Client: My target is a lipocalin-like protein from Spirosoma, and my binder is a nanobody. How does the starting design sit?

Target: MKQYLSLVVATLFVISACKTNAPVPETDLTLGLTGVYPLTSYQSGAVVRPLPDGAYSMKFTTSRLDNTHLSAVLTVTETPGSFDVATYTFELTRGSTADSLVNVSVQGTPVGSMSARTMDVTVQWDGRTRRVKAAR

Starting nanobody: QVQLQESGGGLVQAGGSLRLSCKASGITSNFIAETWYRQAPGKERELVALILGDGKAFTVDSVKGRFTISRDNVQNTVYLEMNNLKPEDTAVYYCNAQDRSTPRMYWGQGTQVTVSS

This is the structural model for those sequences.
């Protein structure tokens, strides 16, 4: 009888040690968000430009940095050349559960949202603020 | 007028280590990010590691645990410490800086890293 109590105490000690100090893994908000997002438009002031526009096109290329950060490289292509115009670090927070949208901030400022197929963000390059949309 | 110069590339056996350096000349106080990219023959250039102006550092999953990016603000130099190198790490490595005050990013000329099997 007393030996069975000793075994039960040892079992509880093992269970307690396994549960009390383990950190809870954070949700990976970047799942399905890496790769290429071709831009479908950009807006500068009142002017909206559909993309691609002839030989002129733009894209974001995203890479995972950690569970809540993406690198997002903005590239312009105008045949025969292409060049990167900016790199952003997208900070991700969970958005509305209804749309599978993830909220995007840059340097602590909310700039828009993205999903596995779409992006709608307001970013700055070349000293000008532009709202850009992308779909894949 | 910022110029970036990479150094520290070369030939190394698989499992070996290299440290790349990217020294910036000119005014660097407006840098918001510095990044290492690489380009292997026949492939598009890809991001490898990034360090923000506040010192927060990131690496992509394919090199996580093997590569470390760091910055020496006194020397105006960004490092890429590469350990446990694999043949697939063979590429030209480029450093890059994004300055909030200019329309384009600054690029170095690149340094070759070759990892033999």
């Amino acid at each position: 009888m007393k030996q069975y109590l000793s075994l039960v105490v040892a079992t509880l000690f093992v269970i307690s040690a396994c549960k009390t100090n383990a950190p809870v893994p954070e949700t990976d908000l970047t799942l399905g968000l890496t790769g290429v997002y071709p831009l479908t438009s950009y807006q500068s002031g009142a002017v909206v430009r559909p993309l691609p526009d002839g030989a002129y096109s733009m894209k974001f290329t995203t890479s995972r940095l950690d569970n809540t950060h993406l690198s997002a490289v903005l590239t312009v292509t105008e045949t025969p050349g292409s060049f990167d115009v900016a790199t952003y670090t997208f900070e991700l927070t969970r958005g509305s559960t209804a749309d599978s949208l993830v909220n995007v901030s840059v340097q602590g400022t909310p700039v828009g949202s993205m999903s596995a197929r779409t992006m709608d963000v307001t970013v700055q390059w070349d000293g000008r603020t532009r709202r850009v949309k992308a779909a894949r | 007028q910022v110029q970036l110069q990479e150094s520290g590339g070369g030939l190394v056996q698989a499992g070996g280590s290299l440290r790349l350096s990217c020294k910036a000349s000119g005014i660097t106080s407006n840098f918001i990010a510095e990044t290492w990219y690489r380009q292997a023959p026949g492939k598009e250039r890809e991001l490898v590691a990034l360090i923000l102006g506040d010192g927060k550092a990131f690496t992509v999953d394919s090199v996580k645990g093997r590569f470390t990016i760091s910055r020496d603000n006194v020397q105006n130099t960004v490092y890429l410490e590469m350990n446990n190198l694999k043949p697939e790490d063979t590429a030209v490595y480029y450093c890059n800086a994004q300055d909030r005050s200019t329309p384009r990013m600054y690029w170095g000329q690149g340094t070759q890293v070759t990892v033999s099997s």

Consultant: These structures and outcomes are computed, so real binding may differ. Numbering is sequential along each chain, not an antibody scheme.

The nanobody lies mainly across target strands. Its CDR2 residue F58 rests on target L65, D66 and H69, while CDR3 reaches target D84 through T87 and D126. From the framework, R45 and D61 form salt bridges with target D84 and R64, and Y37 and K64 hydrogen-bond to target T87 and the L65 backbone, respectively.

Client: What does F58->L do to that CDR2 contact with target L65, D66 and H69?

Consultant: The variant ranks worse, and it has no reliable predicted pose. Leucine is still hydrophobic, but it probably cannot cover this patch as a flat ring does.

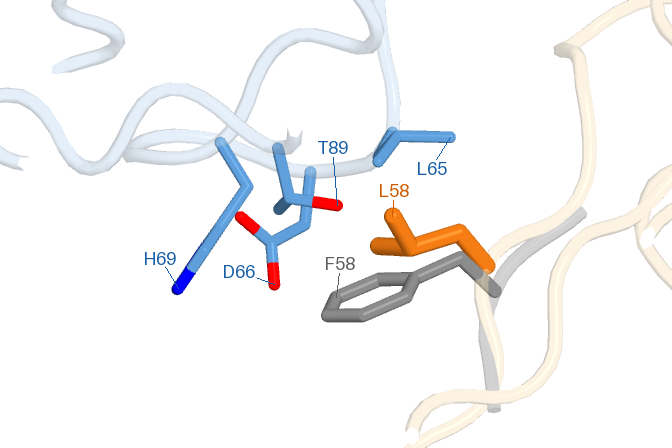
F58->L overlaid on the earlier pose near target L65, D66, H69 and T89, with the old side chain gray, the new one orange and target residues blue. The close-ups each come from a single predicted structure, whose polar contacts are dashed; a bond that most other predictions lack is treated as absent in the text.

Client: And T102->N with P103->M in CDR3? T102 has no steady contact, and P103 leans on target D126.

Consultant: That comes out ahead in the prediction and becomes the current lead. N102 grazes target G127, and M103 settles against target Y88 and Q124. Methionine's long, flexible side chain plausibly reaches surface that proline cannot, though either substitution could be responsible.

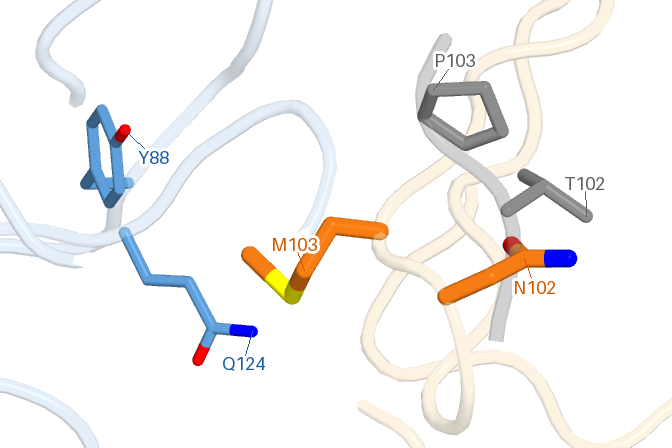
T102->N and P103->M near target Y88 and Q124, with the old binder overlaid on the new pose.

Client: What about L52->A with F58->V in CDR2? L52 brushes target T89, and F58 lies against target L65 and H69.

Consultant: It ranks far lower, with no dependable placement on the target. Both side chains shrink, which may leave CDR2 too little surface to rest on.

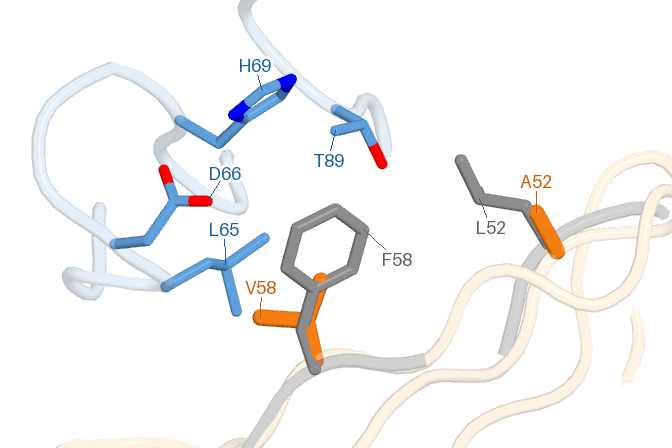
L52->A and F58->V overlaid on the earlier pose near target L65, D66, H69 and T89.

Client: How does F58->L alone fare in the current lead, where the ring meets target L65 and H69?

Consultant: It is a much poorer predicted binder, again with an uncertain pose. The altered CDR3 apparently does not compensate for losing the ring.

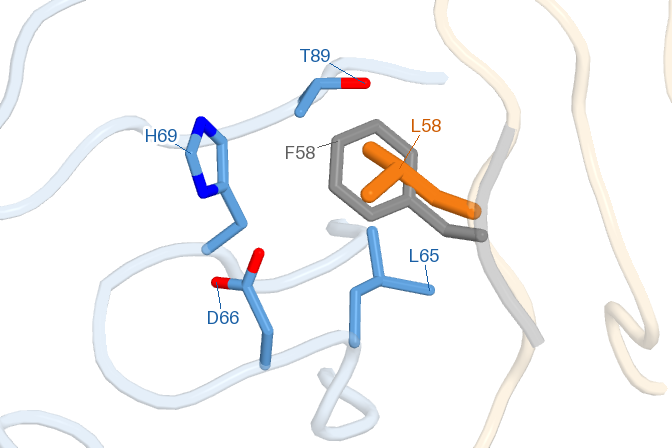
F58->L near target L65, D66, H69 and T89.

Client: A33 in CDR1 has no steady target contact. What happens with A33->Q?

Consultant: This variant ranks far better and takes over as the current lead. Q33 lies against target T87 and hydrogen-bonds to both the side chain and backbone of T89. Glutamine seems to span a gap that alanine leaves open, bringing an amide that suits these polar groups. Here the gain belongs to a single substitution.

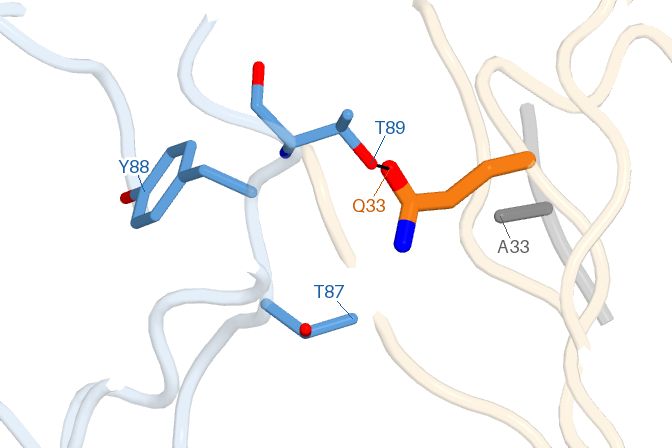
A33->Q near target T87, Y88 and T89.

Client: How about Q98->R with S101->K in CDR3? Q98 contacts target A86 and T87 and hydrogen-bonds to the T87 backbone, while S101 skims target Q124.

Consultant: The pair is predicted to destabilize the complex greatly. R98 turns to target Y88 and the Q124 backbone, and K101 finds no steady partner. Binder M105 gains target V85, but binder M103 loses Y88 and W125. Arginine may both abandon the T87 bond and displace M103, although lysine's share is unknown.

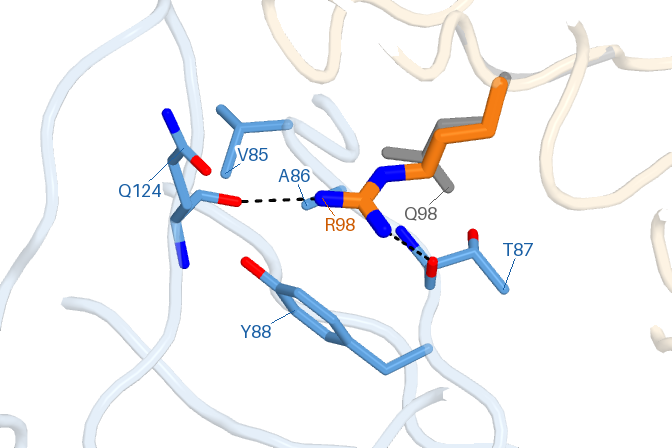
Q98->R near target V85, A86, T87, Y88 and Q124.

Client: And D99->A with M105->Q, also in CDR3? D99 has no steady contact, and M105 rests on target D84 and A86.

Consultant: That comes out behind in the prediction. A99 stays clear of the target, Q105 only skims target D84 through T87, and binder Q98 loses A86. A polar amide probably fits this partly nonpolar stretch less well, though removing D99 could also affect the loop's shape.

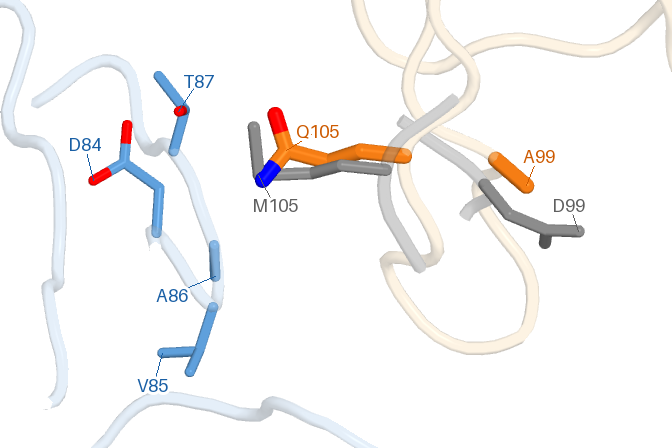
D99->A and M105->Q near target D84, V85, A86 and T87.

Client: What of F58->H with R100->I? F58 covers target L65, D66 and H69, and R100 in CDR3 lightly touches target Q107 and Q124.

Consultant: It ranks far worse, and its position on the target is unresolved. Histidine keeps a ring, but a smaller, more polar one that may suit L65 poorly. The isoleucine could contribute too.

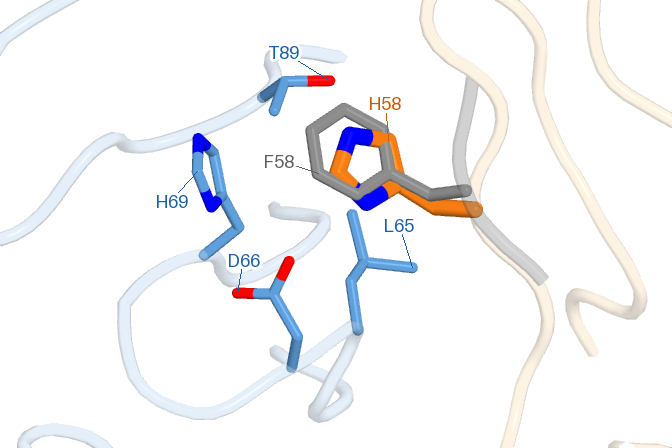
F58->H near target L65, D66, H69 and T89.

Client: Suppose we combine L50->Y and S101->A. L50 in CDR2 sits against target L65, and S101 brushes target Q124.

Consultant: The variant falls far behind in the prediction, without a trustworthy pose. Tyrosine might crowd the space beside L65, but no contacts are available to test that idea.

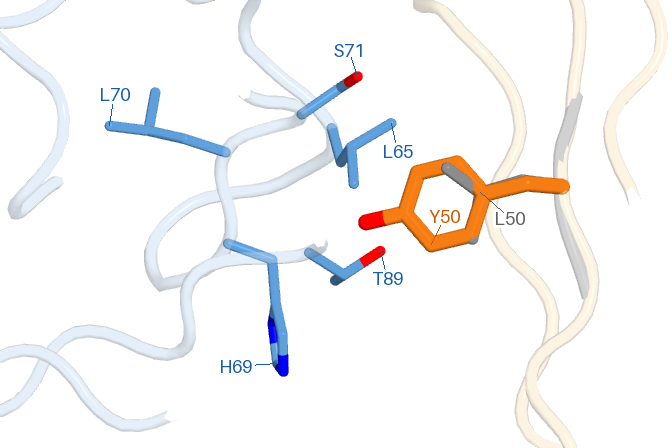
L50->Y overlaid on the earlier pose near target L65, H69, L70, S71 and T89.

Client: And L52->F with N102->M? L52 rests on target T89, and N102 grazes the target loop at D126 and G127.

Consultant: This is a far poorer predicted binder, with no convincing docked arrangement. Extra bulk by T89 or a nonpolar residue by the polar loop might be responsible, but the cause stays open.

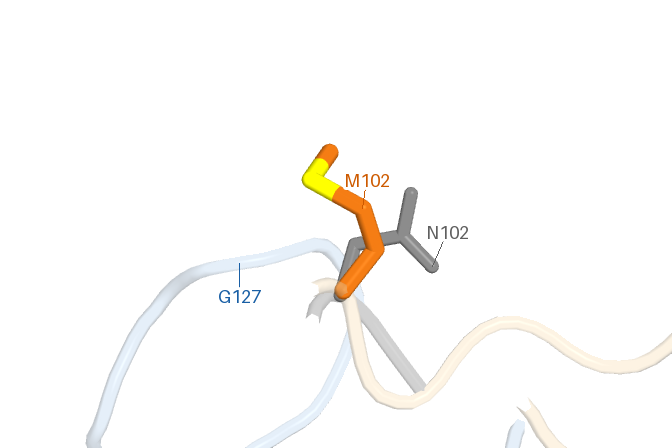
N102->M near target G127.

Client: What about I32->Y with R100->K? I32 in CDR1 lies against target Q107, and R100 skims target Q107 and Q124.

Consultant: It ranks higher and becomes the current lead. Y32 keeps Q107, adds target Y88 and hydrogen-bonds to the T89 backbone, while K100 only brushes Q107. Binder Q98 loses target A86, and binder M103 loses W125. Tyrosine's ring and hydroxyl look like the source of the gain, but it is not tested alone.

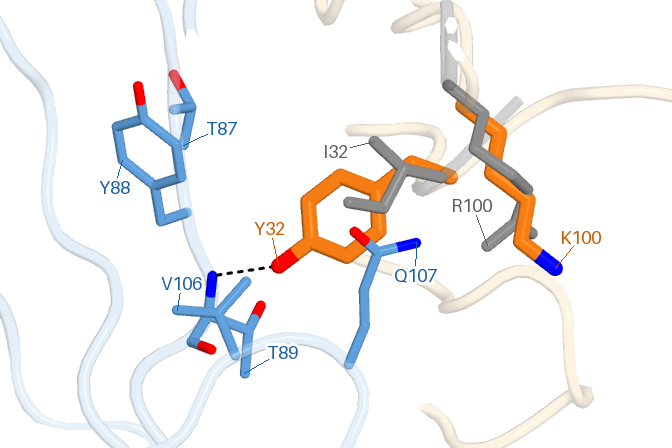
I32->Y and R100->K near target T87, Y88, T89, V106 and Q107.

Client: Take Y32->T with L52->R. Y32 has those contacts with target Y88, Q107 and T89, and L52 just reaches T89.

Consultant: The variant ranks lower. T32 merely grazes Q107, while R52 lies along T89 and forms a salt bridge with target E91. Binder Q33 and M103 regain target T87 and W125, respectively, but binder S101 loses its backbone hydrogen bond to Q124. The gains apparently fail to offset the losses, notably tyrosine's reach.

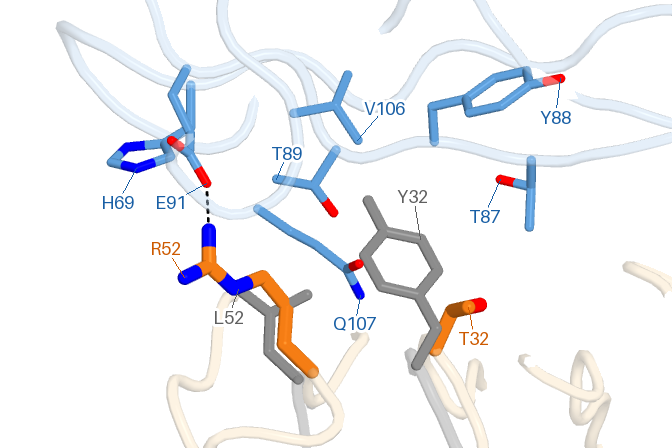
Y32->T and L52->R near target T87, Y88, T89, E91 and Q107.

Client: And Y32->D with F58->V? These replace the rings facing target Y88, T89 and Q107 on one side, and L65, D66 and H69 on the other.

Consultant: It ranks much worse, and no pose is well supported. Short side chains probably leave both patches uncovered. Since changing F58 alone can unsettle the pose, this says little about aspartate itself.

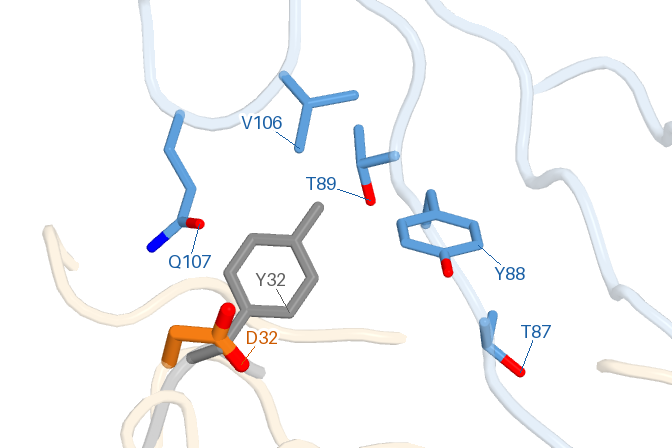
Y32->D overlaid on the earlier pose near target T87, Y88, T89, V106 and Q107.

Client: How does Y32->W with R104->K do? Y32 meets target Y88, Q107 and the T89 backbone, and R104 in CDR3 forms a salt bridge with target D126.

Consultant: The pair is predicted to destabilize the complex. W32 covers target Y88, V106 and Q107 but lacks the T89 bond, and K104 has no steady contact. The salt bridge from binder R45 to target D84 also goes, as do backbone hydrogen bonds from binder S101 and N102 to target Q124 and D126. Keeping aromatic character and charge seems insufficient when the polar geometry changes.

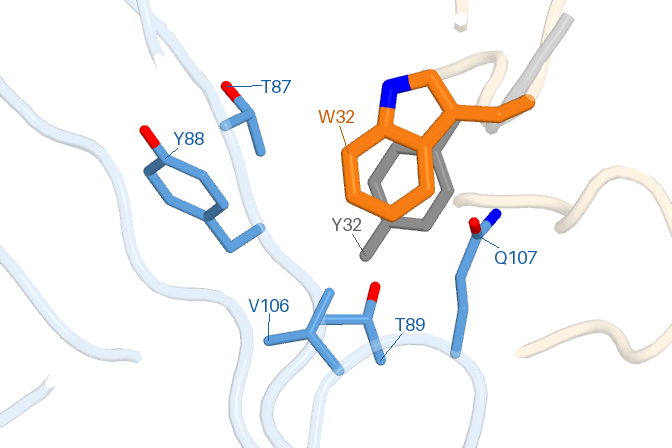
Y32->W near target T87, Y88, T89, V106 and Q107.

Client: What about M103->N with M105->I? M103 lies against target Y88 and Q124, and M105 along target D84, V85 and A86.

Consultant: That comes out behind in the prediction. N103 hydrogen-bonds to the Q124 backbone but leaves Y88, and I105 keeps only A86. The shorter side chains likely give up more packing than the new bond repays.

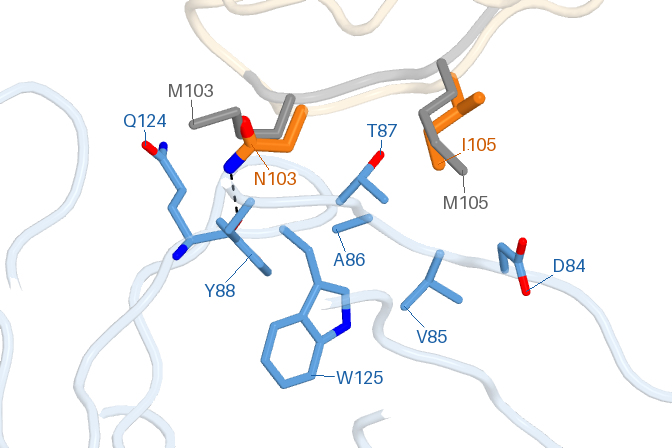
M103->N and M105->I near target D84, V85, A86, Y88 and Q124.

Client: Which design is best overall?

Consultant: The one carrying I32->Y, A33->Q, R100->K, T102->N and P103->M. It ranks far better than the start, and its interface is predicted with confidence.

Final nanobody: QVQLQESGGGLVQAGGSLRLSCKASGITSNFYQETWYRQAPGKERELVALILGDGKAFTVDSVKGRFTISRDNVQNTVYLEMNNLKPEDTAVYYCNAQDKSNMRMYWGQGTQVTVSS

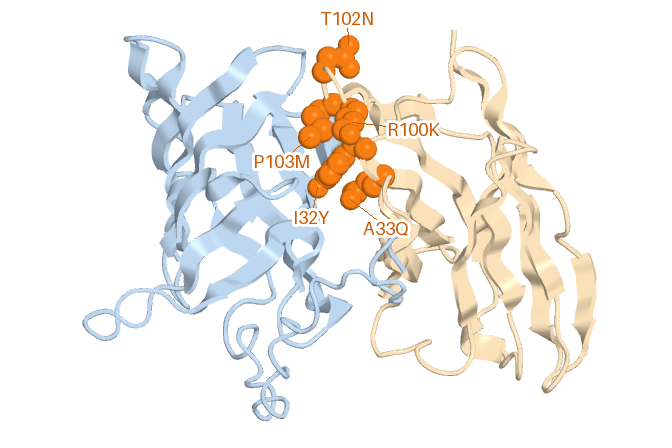
The whole final complex, with the target pale blue, the binder pale orange and side chains that differ from the start as orange spheres.

Client: So what does this target want from a binder?

Consultant: The predictions favor phenylalanine at binder position 58, with L50 nearby, over the patch around target L65. Along target T87 to T89, they favor side chains that reach the strand and hydrogen-bond to it: binder Y32, Q33 and Q98. Long, flexible methionines suit binder positions 103 and 105, covering target Y88 and Q124, and D84 to A86.

The best design also holds target Q124, D126 and G127 through the backbone of binder S101 and N102. Its R45, D61 and R104 pair with the opposite charges of target D84, R64 and D126.

The predictions argue against replacing F58 with a smaller residue, shortening the methionines, or trading away the hydrogen bonds at binder positions 32 and 98. Added bulk at binder positions 50 and 52 also appears only in lower-ranked variants. The evidence is firmest for F58 and Q33, since the other positions change only in pairs.